The target is a glyoxalase-like domain-containing protein from Actinomycetes, and the chain used here may be one domain of it. Structures and outcomes alike are model predictions, and none of them has been measured.

Target sequence: MRSRILAVAVDCHDAEALARFWSRALGYQEVRRWRDDKGVEYVDIGSDDQEMVVFQPVGEDKVVKNRLHLDLVPEGGSQADEVARLVELGARVLSDDDDLPWVVLADPEGNEFCVLPPRQAG

The binder is a nanobody of 120 residues, numbered sequentially along the chain, not by an antibody scheme. The starting design, which serves as the first parent, reads: EVQLVESGGGLVQAGGSLRLSCAASGFTFRIISLYWYRQAPGKEREWVAAILRTQMTIYADSVKGRFTISRDNSKNTVYLQMNSLKPEDTAVYYCNVGVEVSEGLYGFYWGQGTQVTVSS

Here is the predicted structure of the unmutated complex.
């Protein structure tokens, strides 16, 4: 017996804004949107009607660095082109280092993630 | 208190050039990234260019080849050299600075903006 990862849940203040950013970043679509009994609206994104990321509104602020983050690779184009694309979508660069192959970014609510070099670079 | 002061905006004819400056003060944090954004009347603010700690520069497609971002770390100042200006470049230009305020915590601060008007 074992479990599998169904989806990654992200606590946030603005589920719609984060869902819009991450859908464009990952090439996902909104799969469902639903409200709980307190009227809080959740947004799920993914592909082929399967949620992959779920955005859950909460009241508390992020006050420390996340201990989990996504590692992304560009699918088409260079790492620099992908960083520029993500910044245009609303991300911000948190660190870069000549000696390391990845760039650390934040999404619009400050969630850290990395962009690595493309896997099939020439 | 972090303060950002943009300058260098103005009225210029199409095809002309301007150089914007943004001076940052009021902090002891390490600057990690510097950005220019712009906002035209009735439109959302859009990203223009960024320069990273490693001096890597990135640009929106609409300004590639015409605009150049640079920084002078000794003056805590970022610059935007804007050449071959077009009427669609008319906007209020804002600088934004990213700093590490403590280990693993980041802050992003906006300036007040400087108006750029490009006449045809």
């Amino acid at each position: 017996m074992r479990s599998r990862i169904l989806a990654v849940a992200v606590d946030c203040h603005d589920a719609e804004a984060l869902a819009r950013f991450w859908s464009r970043a990952l090439g996902y679509q909104e799969v469902r949107r639903w409200r709980d009994d307190k009227g809080v609206e959740y947004v799920d994104i993914g592909s082929d009607d399967q949620e992959m990321v779920v955005f859950q509104p909460v009241g508390e602020d992020k006050v420390v660095k996340n201990r989990l983050h996504l590692d992304l690779v560009p699918e088409g184009g260079s790492q620099a082109d992908e960083v520029a694309r993500l910044v245009e979508l609303g991300a911000r660069v948190l660190s870069d280092d000549d000696d390391l192959p990845w760039v650390v970014l934040a999404d619009p609510e400050g969630n850290e993630f990395c962009v690595l070099p493309p896997r099939q670079a020439g | 208190e972090v303060q950002l002061v943009e300058s260098g905006g103005g009225l210029v004819q199409a095809g002309g050039s301007l150089r914007l400056s943004c001076a940052a003060s009021g902090f002891t944090f390490r600057i990690i990234s510097l950005y220019w954004y712009r906002q035209a009347p009735g439109k959302e603010r859009e990203w223009v260019a960024a320069i990273l700690r490693t001096q890597m520069t990135i640009y929106a497609d609409s300004v590639k080849g015409r605009f150049t971002i640079s920084r002078d770390n000794s003056k805590n100042t970022v610059y935007l050299q804007m050449n071959s200006l077009k009427p669609e470049d008319t906007a209020v230009y804002y600088c934004n600075v990213g700093v590490e305020v403590s280990e693993g915590l980041y802050g992003f601060y906006w300036g007040q903006g400087t108006q750029v008007t490009v006449s045809s």

In its modelled pose, the binder covers three neighbouring parts of the target. The first is the strand Arg92-Val93-Leu94. Tyr35 in CDR1 packs on Val87 and Arg92 and hydrogen-bonds to the backbone of Val93, while Asn96 in CDR3 and Tyr37 in the framework hydrogen-bond to Arg92. Ile32, Tyr106 and Phe108 add packing on Leu94, and Phe108 also covers Arg92. The second is the acidic loop at Asp96 to Asp98, met by Leu52, Arg53 and Thr54 of CDR2. The third is the helix with Ala84, Val87 and Glu88, where binder Trp47 and Ile58 pack.

In the p.Thr54Ile/p.Asn96Gln/p.Gly104Arg/p.Phe108Tyr mutant, predicted recognition of the target is much poorer, and the parent stays. Thr54 hydrogen-bonds to Asp96 and packs along Asp96, Asp97 and Asp98; Asn96 hydrogen-bonds to Arg92; Phe108 packs on Arg92 and Leu94; Gly104 only grazes Lys65 and Glu112. The model cannot place the mutant reliably, so the new contacts are unreadable. One likely problem is Ile54, a nonpolar side chain offered to three acidic residues, but the four substitutions are not separated.

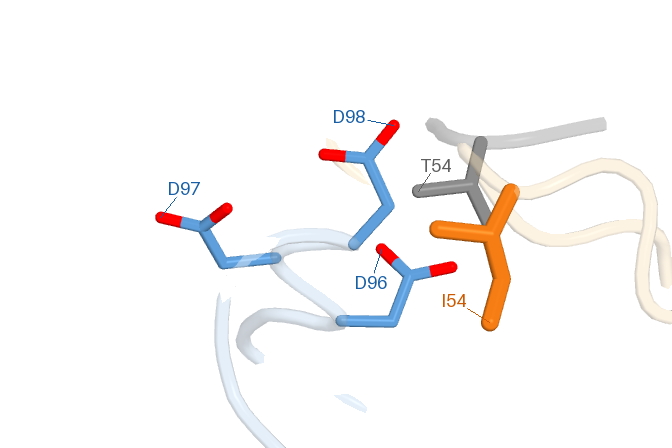
Close-up of p.Thr54Ile, with the old side chain in gray, the new one in orange and target residues Asp96, Asp97 and Asp98 in blue. Each close-up shows one of several predicted models, with close polar atoms joined by dashes; the discussion ignores those that don't recur across predictions.

p.Ile32Leu/p.Tyr35Leu/p.Asn96Asp/p.Phe108Pro is likely a large setback by the model's ranking, and the parent is kept. In the parent, Ile32 packs on target Leu94, Tyr35 packs on Val87 and Arg92 while bonding to the backbone of Val93, Asn96 hydrogen-bonds to Arg92, and Phe108 covers Arg92 and Leu94. No trustworthy placement comes back for the mutant. Leu35 has neither the ring nor the hydroxyl of Tyr, which probably costs contact with the strand; how much each of the other three contributes is unknown.

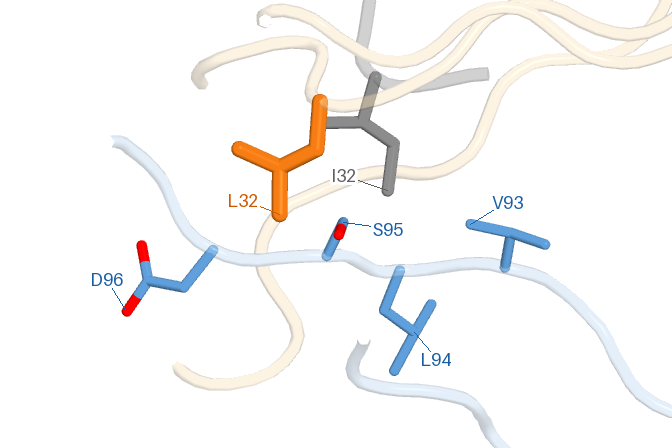
Close-up of p.Ile32Leu beside target residues Val93, Leu94, Ser95 and Asp96.

Consider p.Tyr35Trp/p.Thr54His, which is predicted to worsen binding severely; the parent does not change. Both positions touch the target directly, Tyr35 at Val87, Arg92 and the backbone of Val93, and Thr54 at the Asp96 to Asp98 loop. The mutant's pose is too uncertain to show what replaces these contacts. Trp35 keeps an aromatic ring but is bulkier and lacks the Tyr hydroxyl, so a poorer fit against the strand is a reasonable inference. His54 changes at the same time and may share the blame.

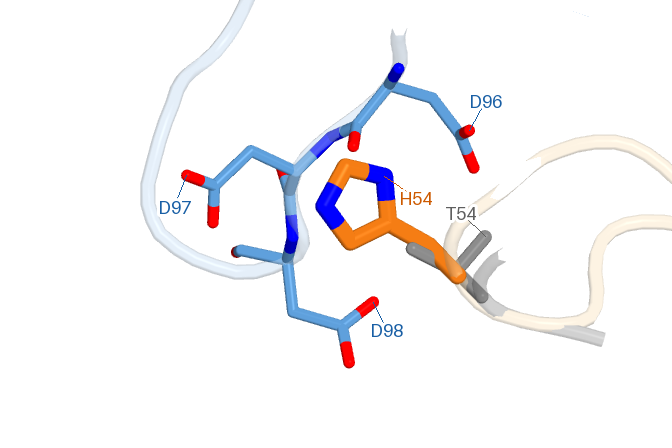
Close-up of p.Thr54His, the mutant laid onto the earlier design's pose, with target residues Asp96, Asp97 and Asp98.

The p.Arg30Ser/p.Ile31Leu/p.Glu100Gln/p.Val101Asn mutant is predicted to bind the target worse, so the parent stands. None of the four positions, two in CDR1 and two in CDR3, holds a steady contact with the target before or after substitution. The differences appear elsewhere: Ile32 loses its packing on Leu94, while Ile58 gains Val87 and Leu105 gains Lys62. Binder Asp61 also comes close to target Glu88, and two negative charges so near each other are probably unfavourable. Which substitution causes these shifts cannot be told.

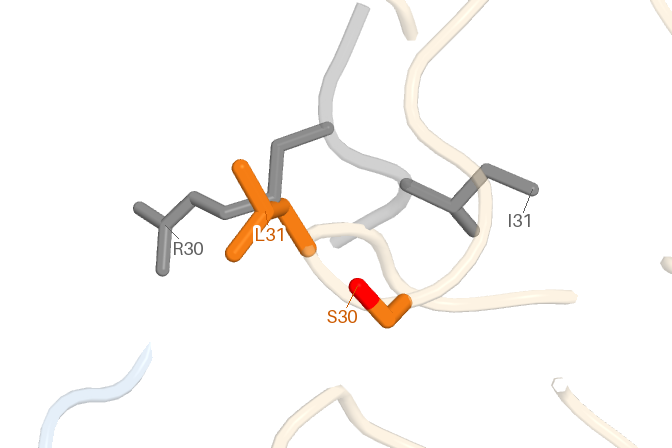
Close-up of p.Arg30Ser and p.Ile31Leu, the old binder laid onto the new pose, with no target residue close enough to be drawn.

It is p.Tyr35Val/p.Tyr59His/p.Tyr106Asn/p.Phe108Leu whose predicted consequences are reported here: binding worsens sharply, and the parent is retained. Tyr35 and Phe108 both pack on Arg92, Tyr106 and Phe108 both pack on Leu94, and Tyr59 in CDR2 just brushes Ala84. The mutant has no dependable pose. Val35 and Asn106 are smaller than Tyr and have no ring, so the strand probably loses packing surface, though the combined test cannot rank the four changes.

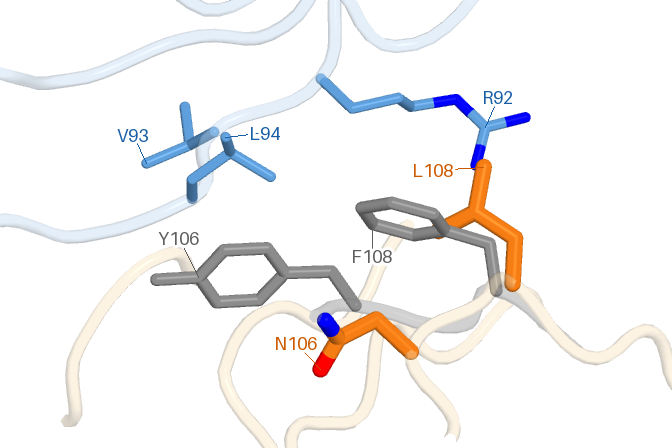
Close-up of p.Phe108Leu and p.Tyr106Asn, the mutant laid onto the earlier design's pose, with target residues Arg92, Val93 and Leu94.

Predicted binding by the p.Thr54Lys/p.Phe108Gln mutant surpasses that of the parent, and this mutant becomes the new parent. Thr54 gives up its hydrogen bond to Asp96, and Lys54 packs on Asp96 and Asp98 instead. Phe108 gives up its packing on Leu94, and Gln108 keeps its place on Arg92 while adding a hydrogen bond there. Elsewhere Ile58 gains Val87, the backbone of Gly104 bonds to Lys62, and Tyr106 bonds to Glu112. A positive side chain beside acidic residues is a plausible source of the gain, but the two substitutions arrive together and neither can claim it alone.

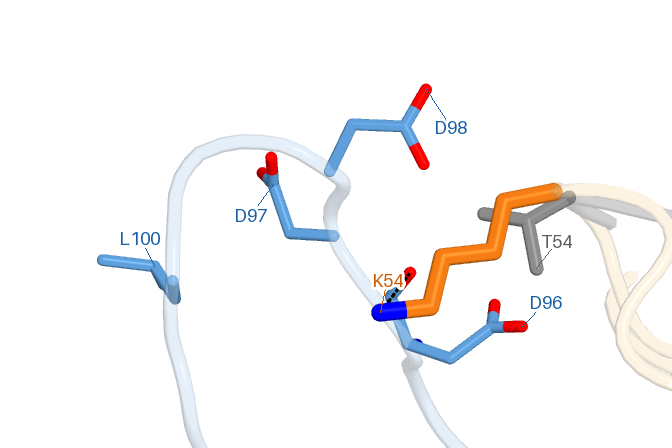
Close-up of p.Thr54Lys with target residues Asp96, Asp97, Asp98 and Leu100.

In the p.Ile32Tyr/p.Ile58Pro mutant, predicted recognition of the target is far poorer, and the parent with Lys54 and Gln108 remains. Ile32 packs on target Leu94, and Ile58 now packs on Val83, Ala84 and Val87 of the helix. What Tyr32 and Pro58 do instead is unclear, because the model does not settle on a pose. Pro is smaller than Ile and probably covers less of the nonpolar helix face, although Tyr32 could be equally responsible.

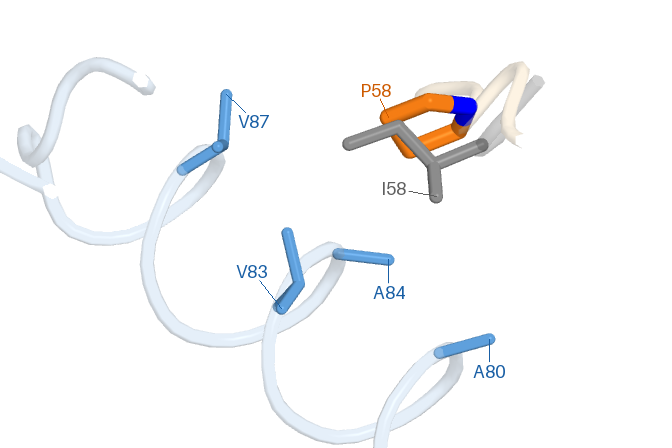
Close-up of p.Ile58Pro with target residues Ala80, Val83, Ala84 and Val87.

p.Arg53Lys/p.Asn96Glu is likely a setback, again as computed, and it is not carried forward. In this parent Arg53 only skims Asp96; Lys53 bonds to Asp96 through its backbone. Asn96 trades its hydrogen bond to Arg92 for a salt bridge from Glu96. Both changes look favourable on paper, yet Gln108 loses its own hydrogen bond to Arg92. Perhaps the new charge at position 96 competes with Gln108 for the same arginine, but the contacts do not fully account for the result.

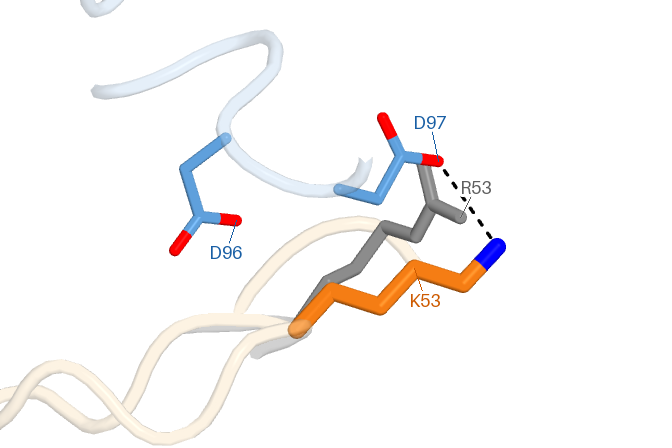
Close-up of p.Arg53Lys with target residues Asp96 and Asp97.

Consider p.Ser33Thr/p.Arg53Gln/p.Gln55Gly/p.Ile58Leu, which is predicted to improve binding and so becomes the parent. Thr33 in CDR1 keeps the hydrogen bond that Ser33 makes to the backbone of Val93. In CDR2, Gln53 touches Asp96 as lightly as Arg53 does, and Gly55 gains a faint touch on the same residue. Leu58 packs on Val83 alone, where Ile58 also reaches Ala84 and Val87. On contacts alone the gain is unexplained, and it belongs to the four substitutions as a group.

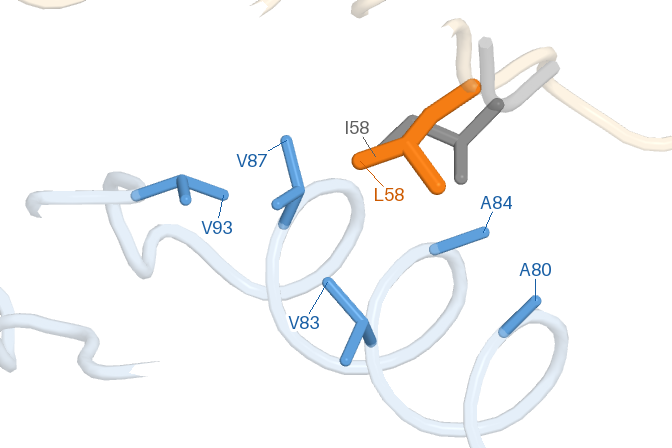
Close-up of p.Ile58Leu with target residues Ala80, Val83, Ala84, Val87 and Val93.

The p.Gly98Asp/p.Glu103Thr mutant is predicted to bind the target worse, and the parent keeps its place. Gly98 in CDR3 merely grazes Arg92, and Asp98 of the binder forms a salt bridge with it. Glu103 brushes Val63, Val64 and Lys65; Thr103 has no steady contact. Farther along the loop, the Gly104 backbone loses its bond to Lys62, and Tyr106 loses both its hydrogen bond to Glu112 and its packing there. These losses may outweigh the new charge pair, though the pair of substitutions leaves the cause open.

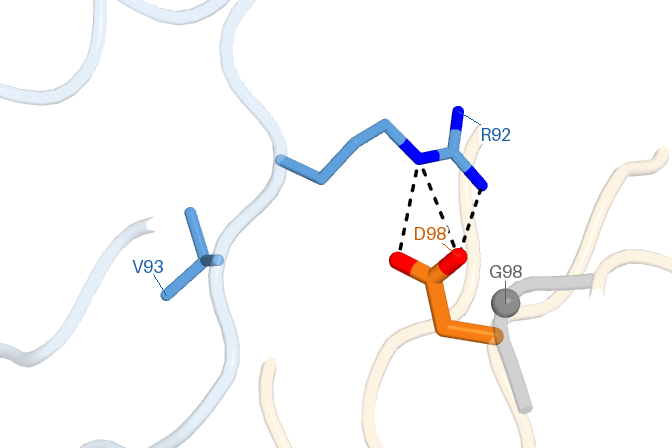
Close-up of p.Gly98Asp with target residues Arg92 and Val93.

It is p.Leu52Phe/p.Gln53Tyr whose predicted consequences come next: binding worsens greatly, and the parent is unchanged. At the two positions themselves almost nothing differs. Phe52 packs on Val93 and Asp96 as Leu52 does, and Tyr53 skims Asp96 as Gln53 does. The neighbours pay: Lys54 loses its backbone hydrogen bond to Asp96 and its packing there, and Gly104 loses its backbone bond to Lys62. Two larger aromatic side chains probably crowd this part of CDR2.

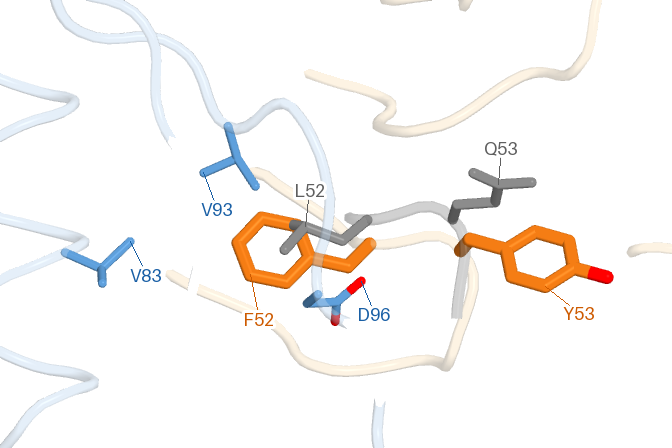
Close-up of p.Leu52Phe and p.Gln53Tyr with target residues Val83, Val93 and Asp96.

Predicted binding by the p.Tyr35Ile/p.Gly55Leu/p.Leu105Ile/p.Tyr106Leu mutant trails that of the parent by a wide margin, so the parent carries on. Tyr35 holds Val87, Arg92 and the backbone of Val93; Gly55 touches Asp96 faintly; Leu105 packs on Lys62 and Val63; Tyr106 packs on Leu94 and Glu112 and hydrogen-bonds to Glu112. The mutant's own contacts cannot be read with confidence. Ile35 and Leu106 are nonpolar and cannot make the side-chain hydrogen bonds of the two tyrosines, a likely part of the loss.

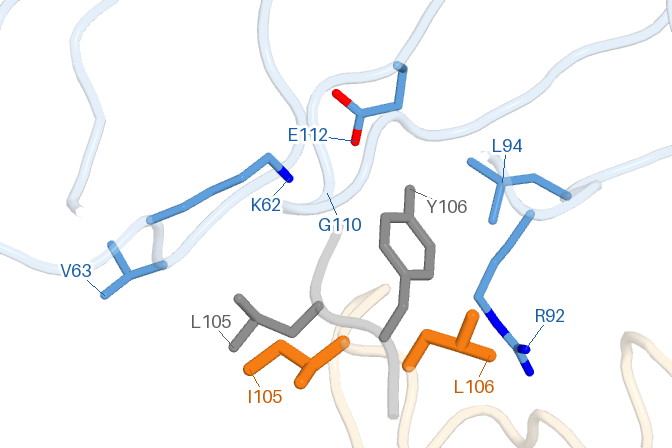
Close-up of p.Tyr106Leu and p.Leu105Ile, the mutant laid onto the earlier design's pose, with target residues Lys62, Val63, Arg92, Leu94, Gly110 and Glu112.

In the p.Leu34Met/p.Glu103Thr mutant, predicted recognition of the target is intact, about level with the parent, which is retained. Position 34 in CDR1 has no steady target contact as Leu or as Met. Thr103 brushes Val63, Val64 and Lys65 just as Glu103 does. With so little contact at stake, a neutral result is unsurprising. It also hints that p.Glu103Thr is not the main trouble when paired with p.Gly98Asp, although Thr103 sits differently there.

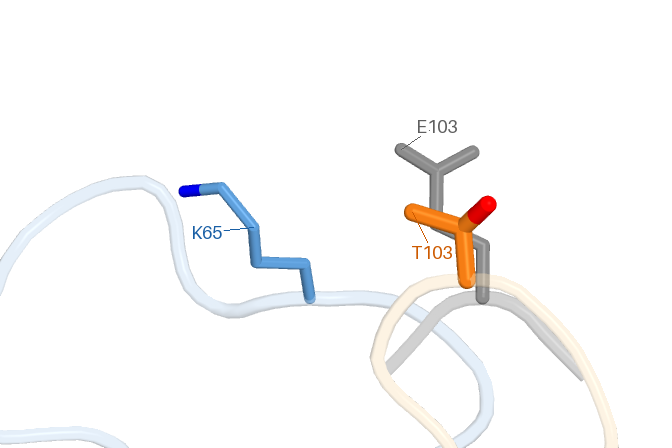
Close-up of p.Glu103Thr with target residue Lys65.

p.Tyr35Asp/p.Gly104Gln is likely a severe setback on the model's reckoning, and the parent holds. Asp35 keeps none of Tyr35's contacts with Val87, Arg92 and Val93. Gln104 packs on Lys65 but gives up the backbone bond to Lys62. Thr33 swaps its hydrogen bond at Val93 for packing, Tyr37 loses its bond to Arg92, and Lys54 loses its backbone bond to Asp96. New packing by Lys54 on Asp98 and by Met56 on Ala80 does not compensate. Asp is probably too small to replace the Tyr ring.

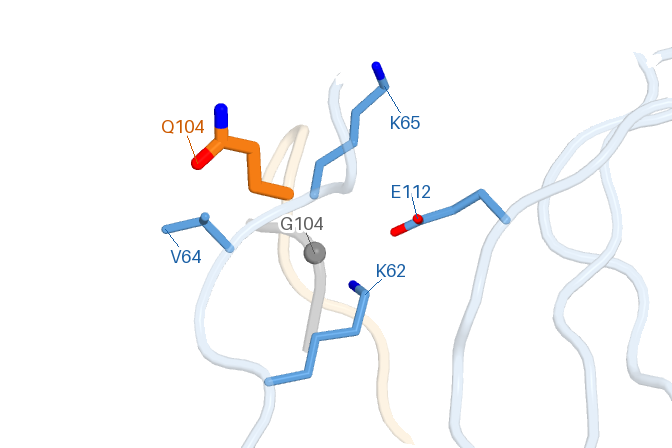
Close-up of p.Gly104Gln with target residues Lys62, Val64, Lys65 and Glu112.

Consider p.Ile32Trp/p.Tyr35Trp/p.Asn96Glu/p.Gly104Glu, which is predicted to worsen binding badly; the parent survives. The whole pose shifts. Trp32 leaves Leu94 and only skims Asp96, Trp35 packs on Val87 and Val93 without the hydrogen bond, and neither Glu96 nor Glu104 finds a steady contact. Thr33 and Tyr37 lose their hydrogen bonds, and Trp47 exchanges packing on Glu88 for a hydrogen bond. The bulk of two added Trp side chains may drive the shift, but the glutamates cannot be excluded.

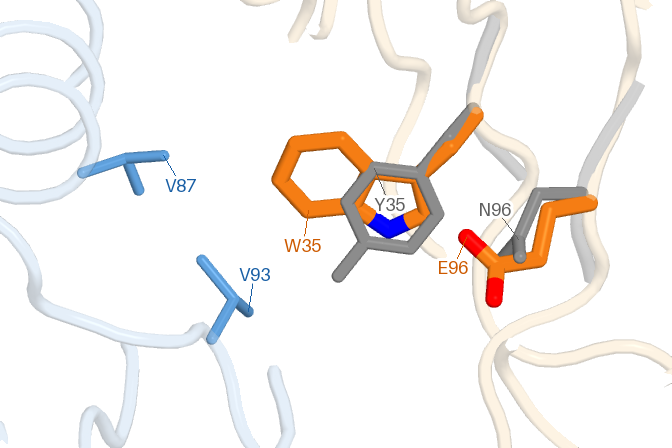
Close-up of p.Tyr35Trp and p.Asn96Glu, the old binder laid onto the new pose, with target residues Val87 and Val93.

The p.Lys54Glu/p.Gly55Gln/p.Gly104Ser/p.Gly107Ser mutant is predicted to bind the target much worse, and the parent is kept. Lys54 packs on Asp96 and bonds to it through its backbone, Gly55 lies lightly against the same residue, and the Gly104 backbone bonds to Lys62. Gly107 has no steady contact. The mutant's placement is not reliable enough to compare. Glu54 puts a negative charge beside Asp96, where repulsion is likely, while the three glycine replacements remain possible contributors.

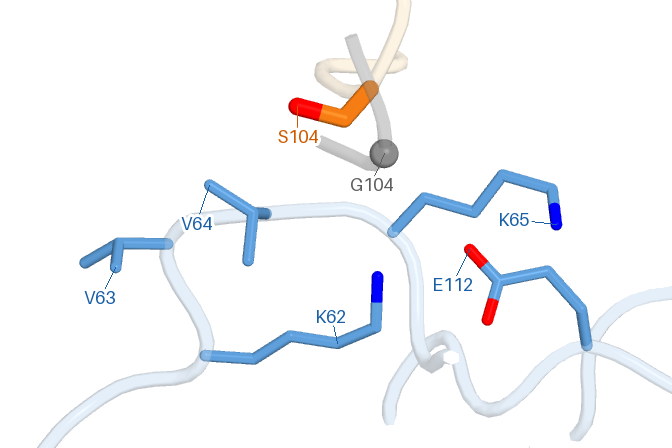
Close-up of p.Gly104Ser, the mutant laid onto the earlier design's pose, with target residues Lys62, Val63, Val64, Lys65 and Glu112.

The best design overall is therefore the parent set by p.Ser33Thr/p.Arg53Gln/p.Gln55Gly/p.Ile58Leu on top of p.Thr54Lys/p.Phe108Gln. It is predicted to bind far better than the starting design, with a confidently modelled interface that also includes a salt bridge from framework Lys64 to Asp81. Its sequence is: EVQLVESGGGLVQAGGSLRLSCAASGFTFRIITLYWYRQAPGKEREWVAAILQKGMTLYADSVKGRFTISRDNSKNTVYLQMNSLKPEDTAVYYCNVGVEVSEGLYGQYWGQGTQVTVSS

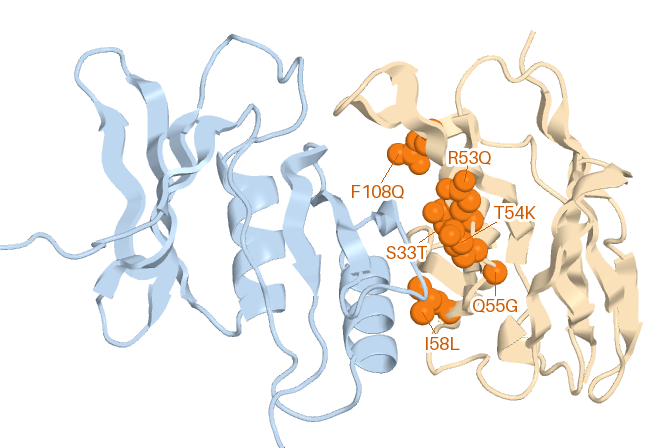
The whole final complex, target in pale blue and binder in pale orange, with the side chains that differ from the start shown as orange spheres.

What this target wants, as far as the predictions go, is first a well-fitted partner for the strand Arg92-Val93-Leu94. They favor Tyr at position 35, which supplies a ring and a hydroxyl: Leu, Trp, Val, Ile and Asp all appear in mutants that fall far behind, though always with other substitutions. They favor Ile at 32, a small hydroxyl side chain at 33, and Tyr at 106, which reaches both Leu94 and Glu112. For Arg92 they favor neutral, polar Asn96 and Gln108. A salt bridge to this arginine is no guarantee, since Glu96 and Asp98 each form one in mutants predicted to be worse.

At the acidic loop, the predictions favor Lys54 over Thr, with Ile, His and Glu found only in losing combinations. Leu52 beside it seems preferable to a larger ring. On the helix, a nonpolar side chain at 58 is favored, Leu or Ile rather than Pro, next to Trp47, which is never varied. Gly104 is best left alone: Arg, Gln, Glu and Ser all occur in losing mutants, and its backbone bond to Lys62 often disappears when binding is predicted to fall. Positions 34 and 103 appear tolerant. Most of these lessons come from grouped substitutions, so they are leanings to test one at a time.